# Design review: a nanobody against a bacterial bS18 acetyltransferase

This site asks a binder to cover a patch of leucine and isoleucine while also satisfying the charged side chains and exposed backbone around it. The target is the [ribosomal protein bS18]-alanine N-acetyltransferase of a Nitrosomonadales bacterium, and the binder is a 115-residue nanobody. All structures and binding effects here are computed, so experiments could show something different.

Target sequence: MGDIEKIASIEANCHISPWTKKNFLDSMSSENTFQVLKNDELIIGYYVASFAADECELLNITIKRDSQGKGFGKIALDHLINYCLKRETLNLFLEVRSSNKNAILLYENKGFNEVGIRPNYYKTSNGKEDAILMALSL

Starting nanobody: QVQLVESGGGLVQAGGSLRLSCAASGFTFEILLMAWYRQAPGKEREWVAAIRTSSGSTKYADSVKGRFTISRDNAKNTVYLQMNSLKPEDTAVYYCYVYSGGGYWGQGTQVTVSA

Predicted complex (target, then binder):
């Protein structure tokens, strides 16, 4: 995995509680999909999703900070949704920081609905915040 | 240009029936999923039912299972929602949703179920 060092660097720049290099390496196991978004050989984003039976969970989706706001998050998410539809997946789940209003809006526009809350799940610079659990029924 | 044209909403007494339709046109990519969502006043939008265009597989929210039926006419790219045994809690704006290379929303049609 020649790109893992670059991915870990992007992850550290984009997230308060970034995945470790070990987390990314572990995600390459048999029931996951790990997809890298490139522009002219440059990594601009990635996602990791886990499949179990007819369910999918989006574990991590990240767009490099200087590539954000250009529609790449939508492209990556659509790639996963199309993959799930062709795979006969019944539900796609994700968790998102309650403060990440832009991502929540993106997910809602794609047909995701809130289905739960995990109180104080994510660390912040000054404490913790809730995770919003969302589901897309396919 | 993409168009989703919903129709069939209206006012009905509890226990009655309505049939919604949504005609989809102007898509350049294959339509993979057609669905209905609804939003009651002051509430978040919720998923109601979906149909896969390739297999014809259908799926329903628990709150409508056994009362609502989603179906489609492939030749016309039209999805229907037959709503039977309507209850006041089914009152909402009903939205057509189509997934075709991306997600697309209709403008909505009002369904009002009086006690």
């Amino acid at each position: 995995m020649g790109d893992i060092e670059k991915i870990a660097s992007i992850e550290a720049n984009c997230h308060i509680s970034p995945w470790t290099k070990k987390n990314f390496l572990d995600s390459m196991s048999s029931e996951n999909t790990f997809q890298v978004l490139k522009n002219d050989e440059l990594i601009i984003g990635y996602y990791v999703a886990s499949f179990a039976a007819d369910e999918c969970e989006l574990l991590n989706i990240t767009i490099k900070r200087d590539s954000q706001g250009k529609g790449f998050g939508k492209i990556a998410l659509d790639h996963l949704i199309n993959y799930c539809l062709k795979r006969e997946t019944l539900n796609l789940f994700l968790e998102v920081r309650s403060s990440n209003k832009n991502a929540i809006l993106l997910y809602e526009n794609k047909g995701f609905n809130e289905v739960g809350i995990r109180p104080n799940y994510y660390k912040t610079s000054n404490g913790k915040e809730d995770a919003i659990l969302m589901a897309l029924s396919l | 240009q993409v168009q989703l044209v919903e129709s069939g909403g209206g006012l009905v007494q509890a226990g009655g029936s309505l049939r919604l339709s949504c005609a989809a046109s102007g898509f350049t990519f294959e339509i993979l999923l057609m669905a209905w969502y609804r939003q009651a006043p002051g509430k978040e939008r919720e998923w109601v039912a979906a149909i896969r265009t390739s297999s014809g597989s259908t799926k329903y929210a628990d709150s409508v299972k056994g009362r609502f039926t989603i179906s489609r006419d492939n030749a016309k790219n039209t999805v229907y929602l037959q709503m039977n045994s309507l209850k006041p809690e089914d009152t909402a704006v009903y939205y057509c949703y189509v997934y075709s290379g991306g997600g697309y929303w209709g403008q909505g049609t009002q369904v009002t179920v009086s006690a």

Numbering runs sequentially along each chain, without an antibody scheme. Every mutation is in the binder, and each variant is compared with the working design, the best sequence up to that point.

At the start, binder L32 and L33 in CDR1 rest on target L85 and L138, respectively. In CDR2, binder R52 and K59 hydrogen-bond to a target loop, while Y97 and Y99 in CDR3 meet helical parts of the site. The binder's framework adds the aromatic rings of Y37, W47 and W105.

## L33E and Y97R

With L33E in CDR1 and Y97R in CDR3, computed binding goes down sharply. Binder L33 originally lies against target L138, and binder Y97 rests on target K110 while hydrogen-bonding to its backbone. Both mutations put a charge where a neutral side chain packed, which may be costly, but the variant has no reliable pose to show new contacts.

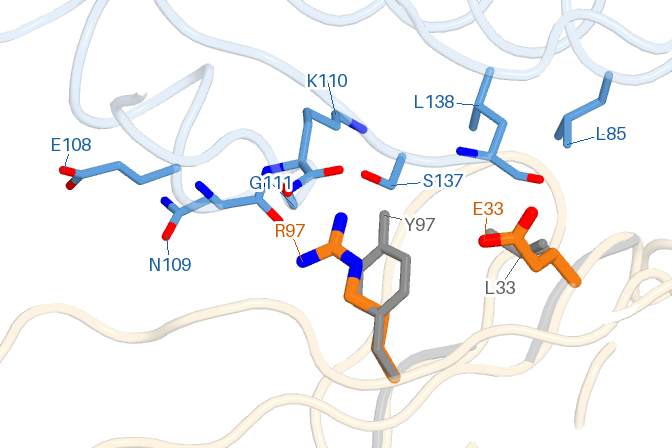
L33E and Y97R are overlaid on the earlier pose near target L138 and K110, with old side chains in gray, new ones in orange and target residues in blue. The close-ups each come from a single predicted structure, whose polar contacts are dashed; the description keeps to bonds found in a majority of the models.

## Y97R

On its own, Y97R is predicted to bind much more weakly, so a large loss does not require L33E. The arginine's placement is uncertain. A plausible reading is that the tyrosine ring suits the hydrocarbon stem of target K110, whereas arginine gives up that fit and brings like charges together.

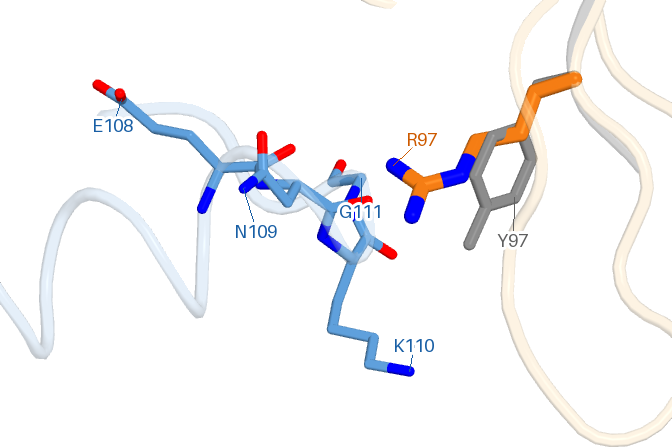
Y97R is laid onto the earlier pose beside target E108, N109, K110 and G111.

## Y99R and G102S

Pairing Y99R with G102S in CDR3 lowers computed binding greatly. Binder Y99 covers target I81, N82 and L85 and hydrogen-bonds to the side chain and backbone of target D78. Binder G102 only grazes target D78 and K110. No dependable structure emerges for the variant, but position 99 has far more to lose.

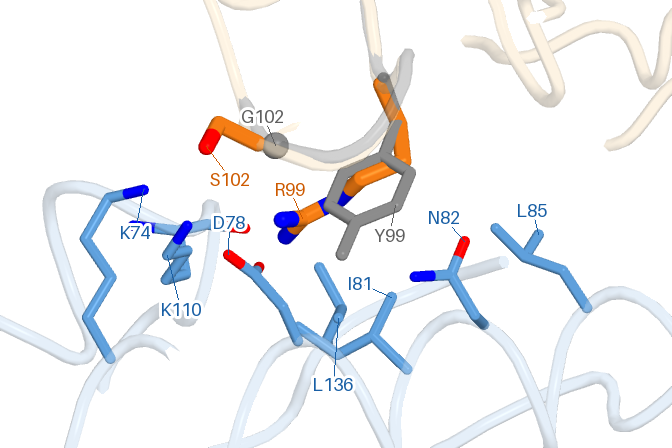
Y99R and G102S appear on the earlier pose with target D78, I81, N82, L85 and K110.

## Y99R

The variant carrying only Y99R is predicted to bind far more weakly. Arginine could in principle pair with target D78, though the model settles on no pose that would show this. Much of the surface under the original tyrosine is nonpolar, and a flexible, charged side chain probably covers target I81 and L85 poorly.

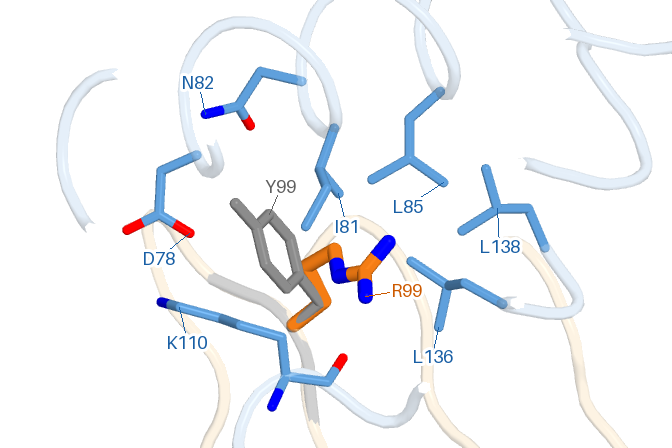
Y99R is superimposed on the earlier pose among target D78, I81, N82 and L85.

## Y97E and Y99R

When Y97E accompanies Y99R, computed binding goes down. The binder loses the rings that lay on target K110 and on the patch around target I81, and the new contacts are unresolved. The loss is smaller than with Y99R alone. Glutamate might compensate by attracting target K110 or balancing the added charge, but that does not establish any benefit from Y97E by itself.

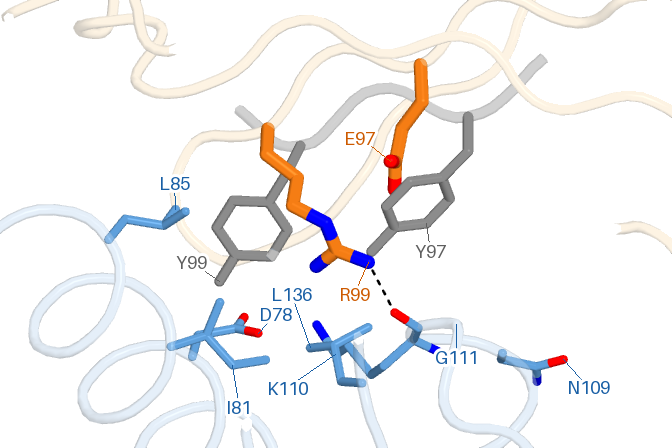
Y97E and Y99R are shown with target D78, I81, L85 and K110.

## G101Y

G101Y in CDR3 leaves computed binding about the same. The glycine has only a glancing contact with target D78, while the tyrosine settles against target N82. Elsewhere, binder R45 gains a backbone hydrogen bond with target N113. These additions bring no clear benefit, for reasons the contacts do not reveal, and the starting sequence remains the working design.

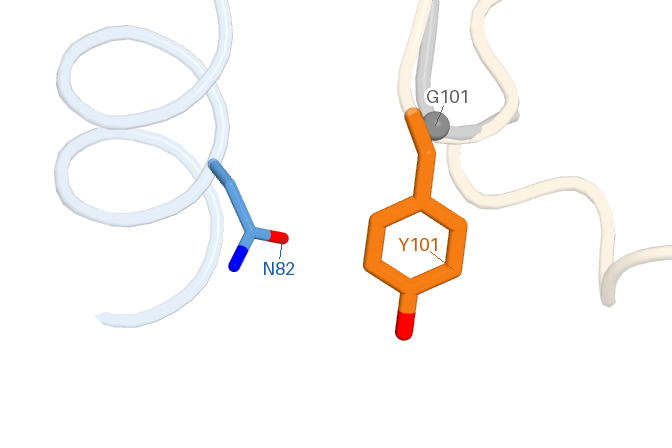
G101Y is shown next to target N82.

## L33P

Computed binding falls steeply with L33P. The leucine's contact with target L138 has no trustworthy counterpart in the variant's model. Proline is nonpolar too, but it has less reach, lacks a backbone NH and restricts the chain, so it may both uncover the target and distort the end of CDR1.

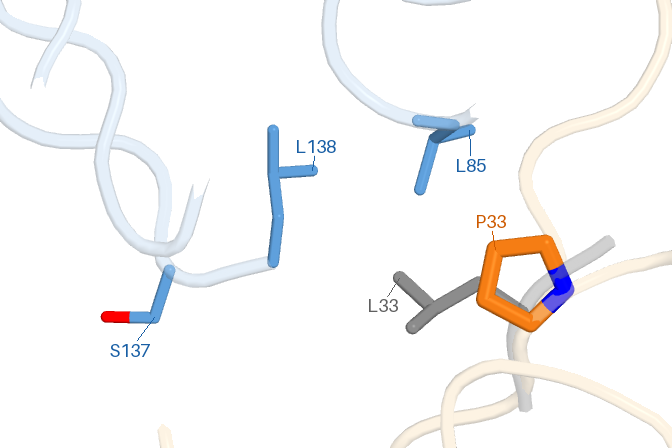
L33P is placed on the earlier pose near target L85, S137 and L138.

## L33F

The L33F variant is predicted to bind more weakly. Phenylalanine keeps a sizeable hydrophobic group available for target L138, which may be why it costs less than proline, although its position is uncertain. The site seems to care about shape as well as hydrophobicity, preferring branched leucine to a larger, flat ring.

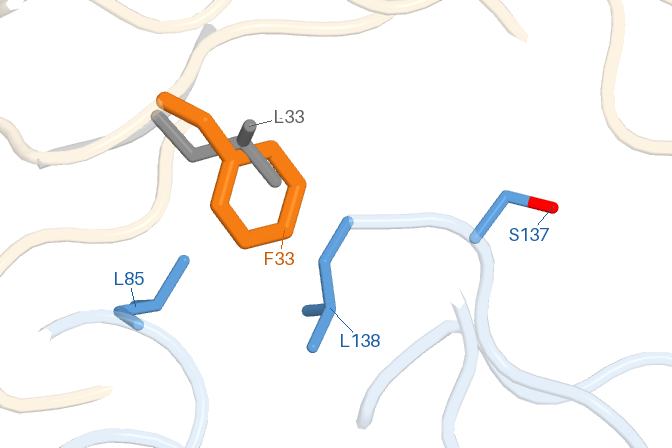
L33F is shown with target L85, S137 and L138.

## Y99K

Y99K sends computed binding far down. As with arginine, the variant cannot be placed reliably, and a possible salt bridge to target D78 does not make up for the tyrosine. The likely common cause is the loss of a broad ring over target I81, N82 and L85.

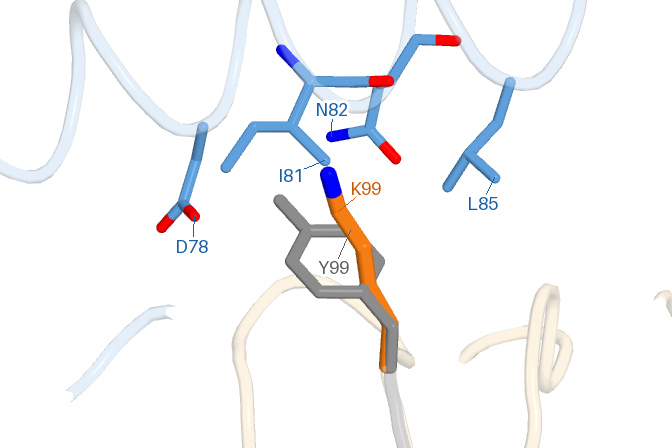
Y99K is overlaid on the earlier pose beside target D78, I81, N82 and L85.

## Y99F and G102T

With Y99F and G102T together, the nanobody is predicted to bind more tightly. Binder F99 gives up the tyrosine's hydrogen bonds but lies against target D78, I81, N82 and L85. Binder T102 hydrogen-bonds to target K74, D78 and K110, where glycine made little contact, and binder L32 gains contact with target K86.

The pair appears to divide the work, with the ring covering the helix and threonine taking over polar contact with target D78. Neither mutation is tested alone, so the gain belongs to the combination. Both enter the working design.

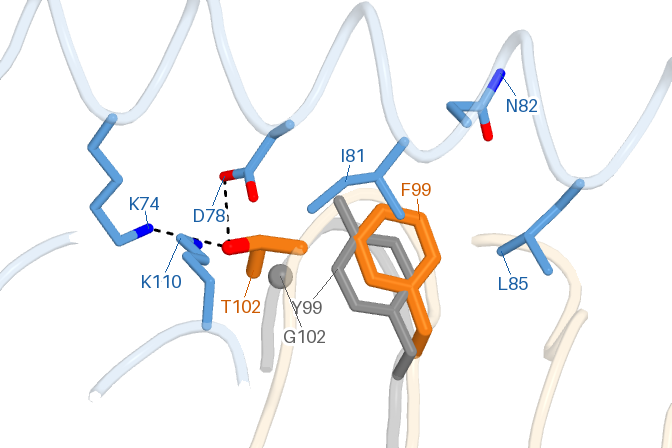
Y99F and G102T are shown against target K74, D78, I81, N82, L85 and K110.

## L32N and K59Q

Combining L32N in CDR1 with K59Q in CDR2 causes a large drop in computed binding. In the working design, binder L32 covers target L85 and K86, and binder K59 hydrogen-bonds to target N91 and the backbone of target L90. Asparagine offers less nonpolar surface, and glutamine removes a charged donor. Either could matter, and the uncertain pose does not separate them.

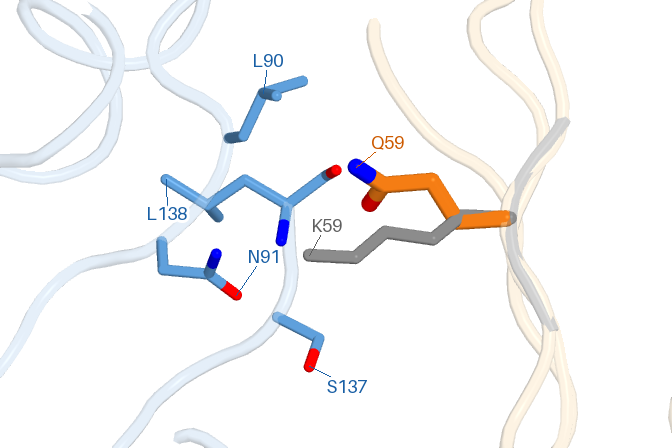
K59Q is laid onto the earlier pose near target L90, N91, S137 and L138.

## L33Q and G103Y

The variant with L33Q and G103Y is predicted to bind much more weakly. Binder L33 now contacts both target L85 and L138, while binder G103 in CDR3 just brushes target D78 and K110. An amide may suit those leucines poorly, or tyrosine may crowd the CDR3 loop. Without a credible structure, both explanations stay open.

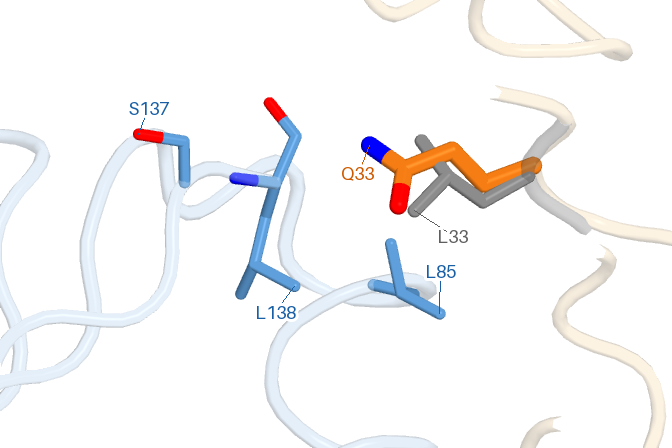
L33Q appears on the earlier pose with target L85, S137 and L138.

## G101F

G101F lowers computed binding by a wide margin. The glycine scarcely meets target D78, and the phenylalanine's contacts cannot be determined, so contacts do not explain the loss. Nor does bulk alone, since tyrosine was tolerated here in the starting design. The missing hydroxyl may matter, or a loop carrying binder F99 and T102 may depend more on glycine's flexibility.

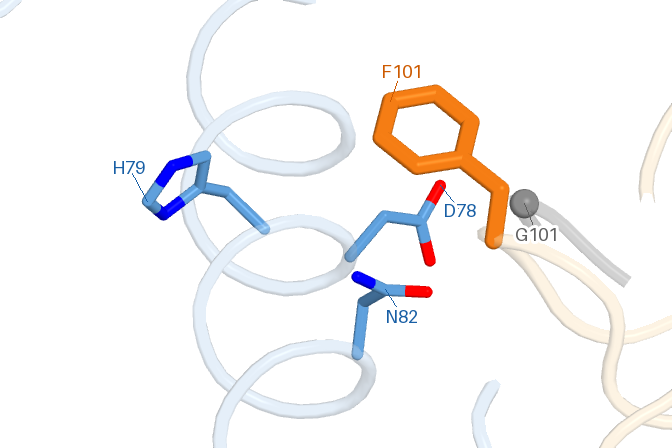
G101F is superimposed on the earlier pose near target D78, H79 and N82.

## K59R

Computed binding goes up with K59R. Arginine keeps the lysine's hydrogen bonds to target N91 and the backbone of target L90. It also lies against that leucine and bonds to the backbone of target L138. Its flat guanidinium group donates hydrogen bonds in several directions, which probably lets it bridge acceptors that lysine cannot reach at once. K59R joins the working design.

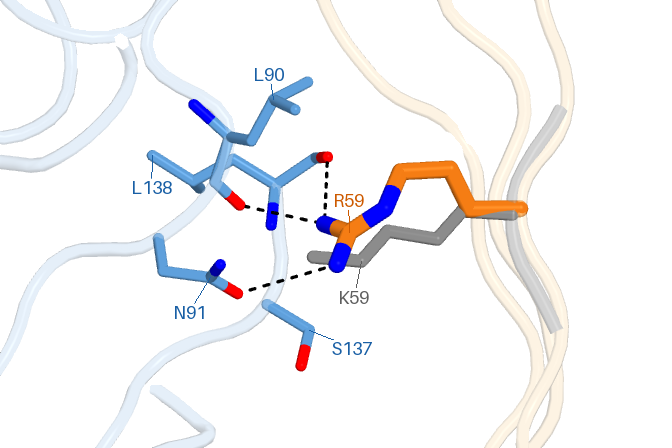
K59R is shown with target L90, N91, S137 and L138.

## R59K and G101L

R59K together with G101L is predicted to bind far more weakly. The reversion removes the arginine that reached target L138, and leucine replaces a glycine that only skims target D78 and N82. The resulting pose is unreliable. Because the drop is larger than the gain from K59R, G101L probably contributes, perhaps by restricting the loop.

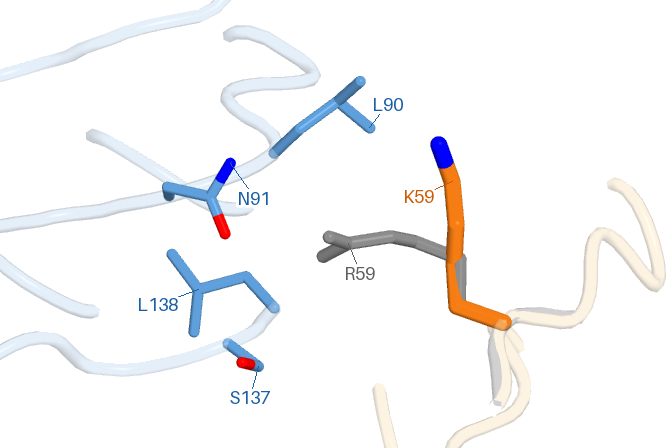
R59K is placed on the earlier pose beside target L90, N91, S137 and L138.

## Y97N

With Y97N, computed binding drops heavily. Binder Y97 hydrogen-bonds to the backbone of target K110 in the working design. Asparagine can also donate a hydrogen bond, but it is probably too short to make this one, though the model gives no firm placement. Together with Y97R, this suggests that tyrosine's reach and ring shape matter beyond its polarity.

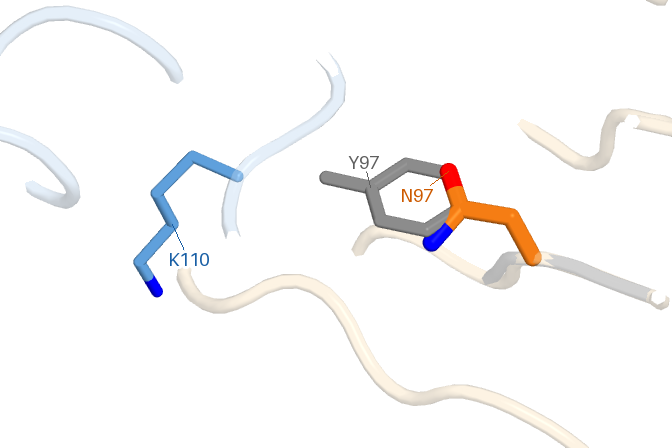
Y97N is overlaid on the earlier pose next to target K110.

## G101F and T102S

The CDR3 pair G101F and T102S is predicted to bind much more weakly. Binder G101 hardly engages the target, whereas binder T102 hydrogen-bonds to target D78 and K110. Serine retains a hydroxyl, but the structure is too uncertain to tell whether those bonds survive. G101F already caused a large loss alone, so this variant says little about serine.

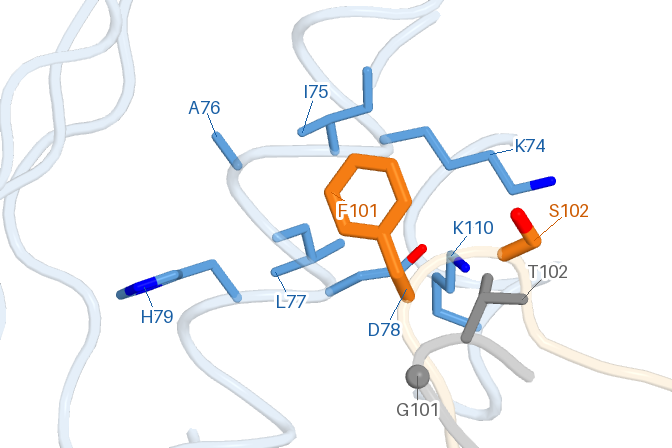
G101F and T102S are laid onto the earlier pose near target K74, D78, H79 and K110.

## G103S

G103S raises computed binding. Where glycine made only faint contact with target D78 and K110, serine rests against the lysine, and binder Y97 regains its own packing on that residue. A small side chain may fill a gap and steady the loop around target K110. The mutation is kept.

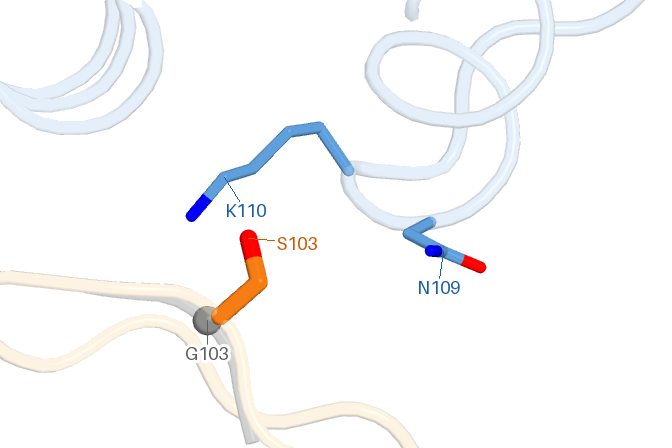
G103S is shown beside target N109 and K110.

## K59R, Y99F, G102T and G103S together

The best design overall carries these four mutations. It is predicted to bind far more tightly than the starting nanobody, and its interface is modelled with confidence.

Final nanobody: QVQLVESGGGLVQAGGSLRLSCAASGFTFEILLMAWYRQAPGKEREWVAAIRTSSGSTRYADSVKGRFTISRDNAKNTVYLQMNSLKPEDTAVYYCYVFSGTSYWGQGTQVTVSA

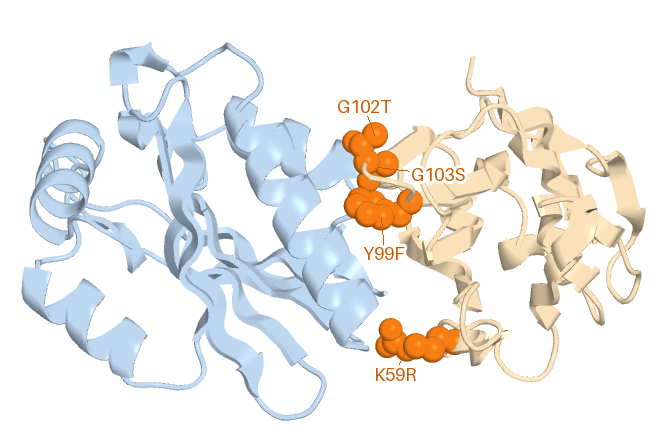
The whole final complex is shown with the target in pale blue, the binder in pale orange and the side chains changed by K59R, Y99F, G102T and G103S as orange spheres.

## What this target wants from a binder

The predictions favor a core of well-fitted, uncharged side chains. Binder position 99 wants an aromatic ring over target I81, N82 and L85, position 97 a tyrosine against target K110, and position 33 a leucine on target L85 and L138. Binder L32 extends this surface. Binder Y37, W47 and W105 add framework contacts, though they were never varied.

Around that core, the predictions favor hydrogen bonding and compact residues. Arginine at binder position 59 links target L90, N91 and L138. Threonine at binder position 102, introduced with F99, engages target D78 and K110, and serine at binder position 103 adds packing on that lysine. The final model also has salt bridges from binder R52 to target E88 and from binder E30 to target K86. Binder E44 remains near the like charge of target E114, with an untested effect.

The changes to avoid are positive charges at binder positions 97 and 99, asparagine at 97, and proline or phenylalanine at 33. Once binder F99 and T102 are present, the predictions also favor keeping glycine at 101 over a large hydrophobic side chain, even though it makes almost no contact with the target.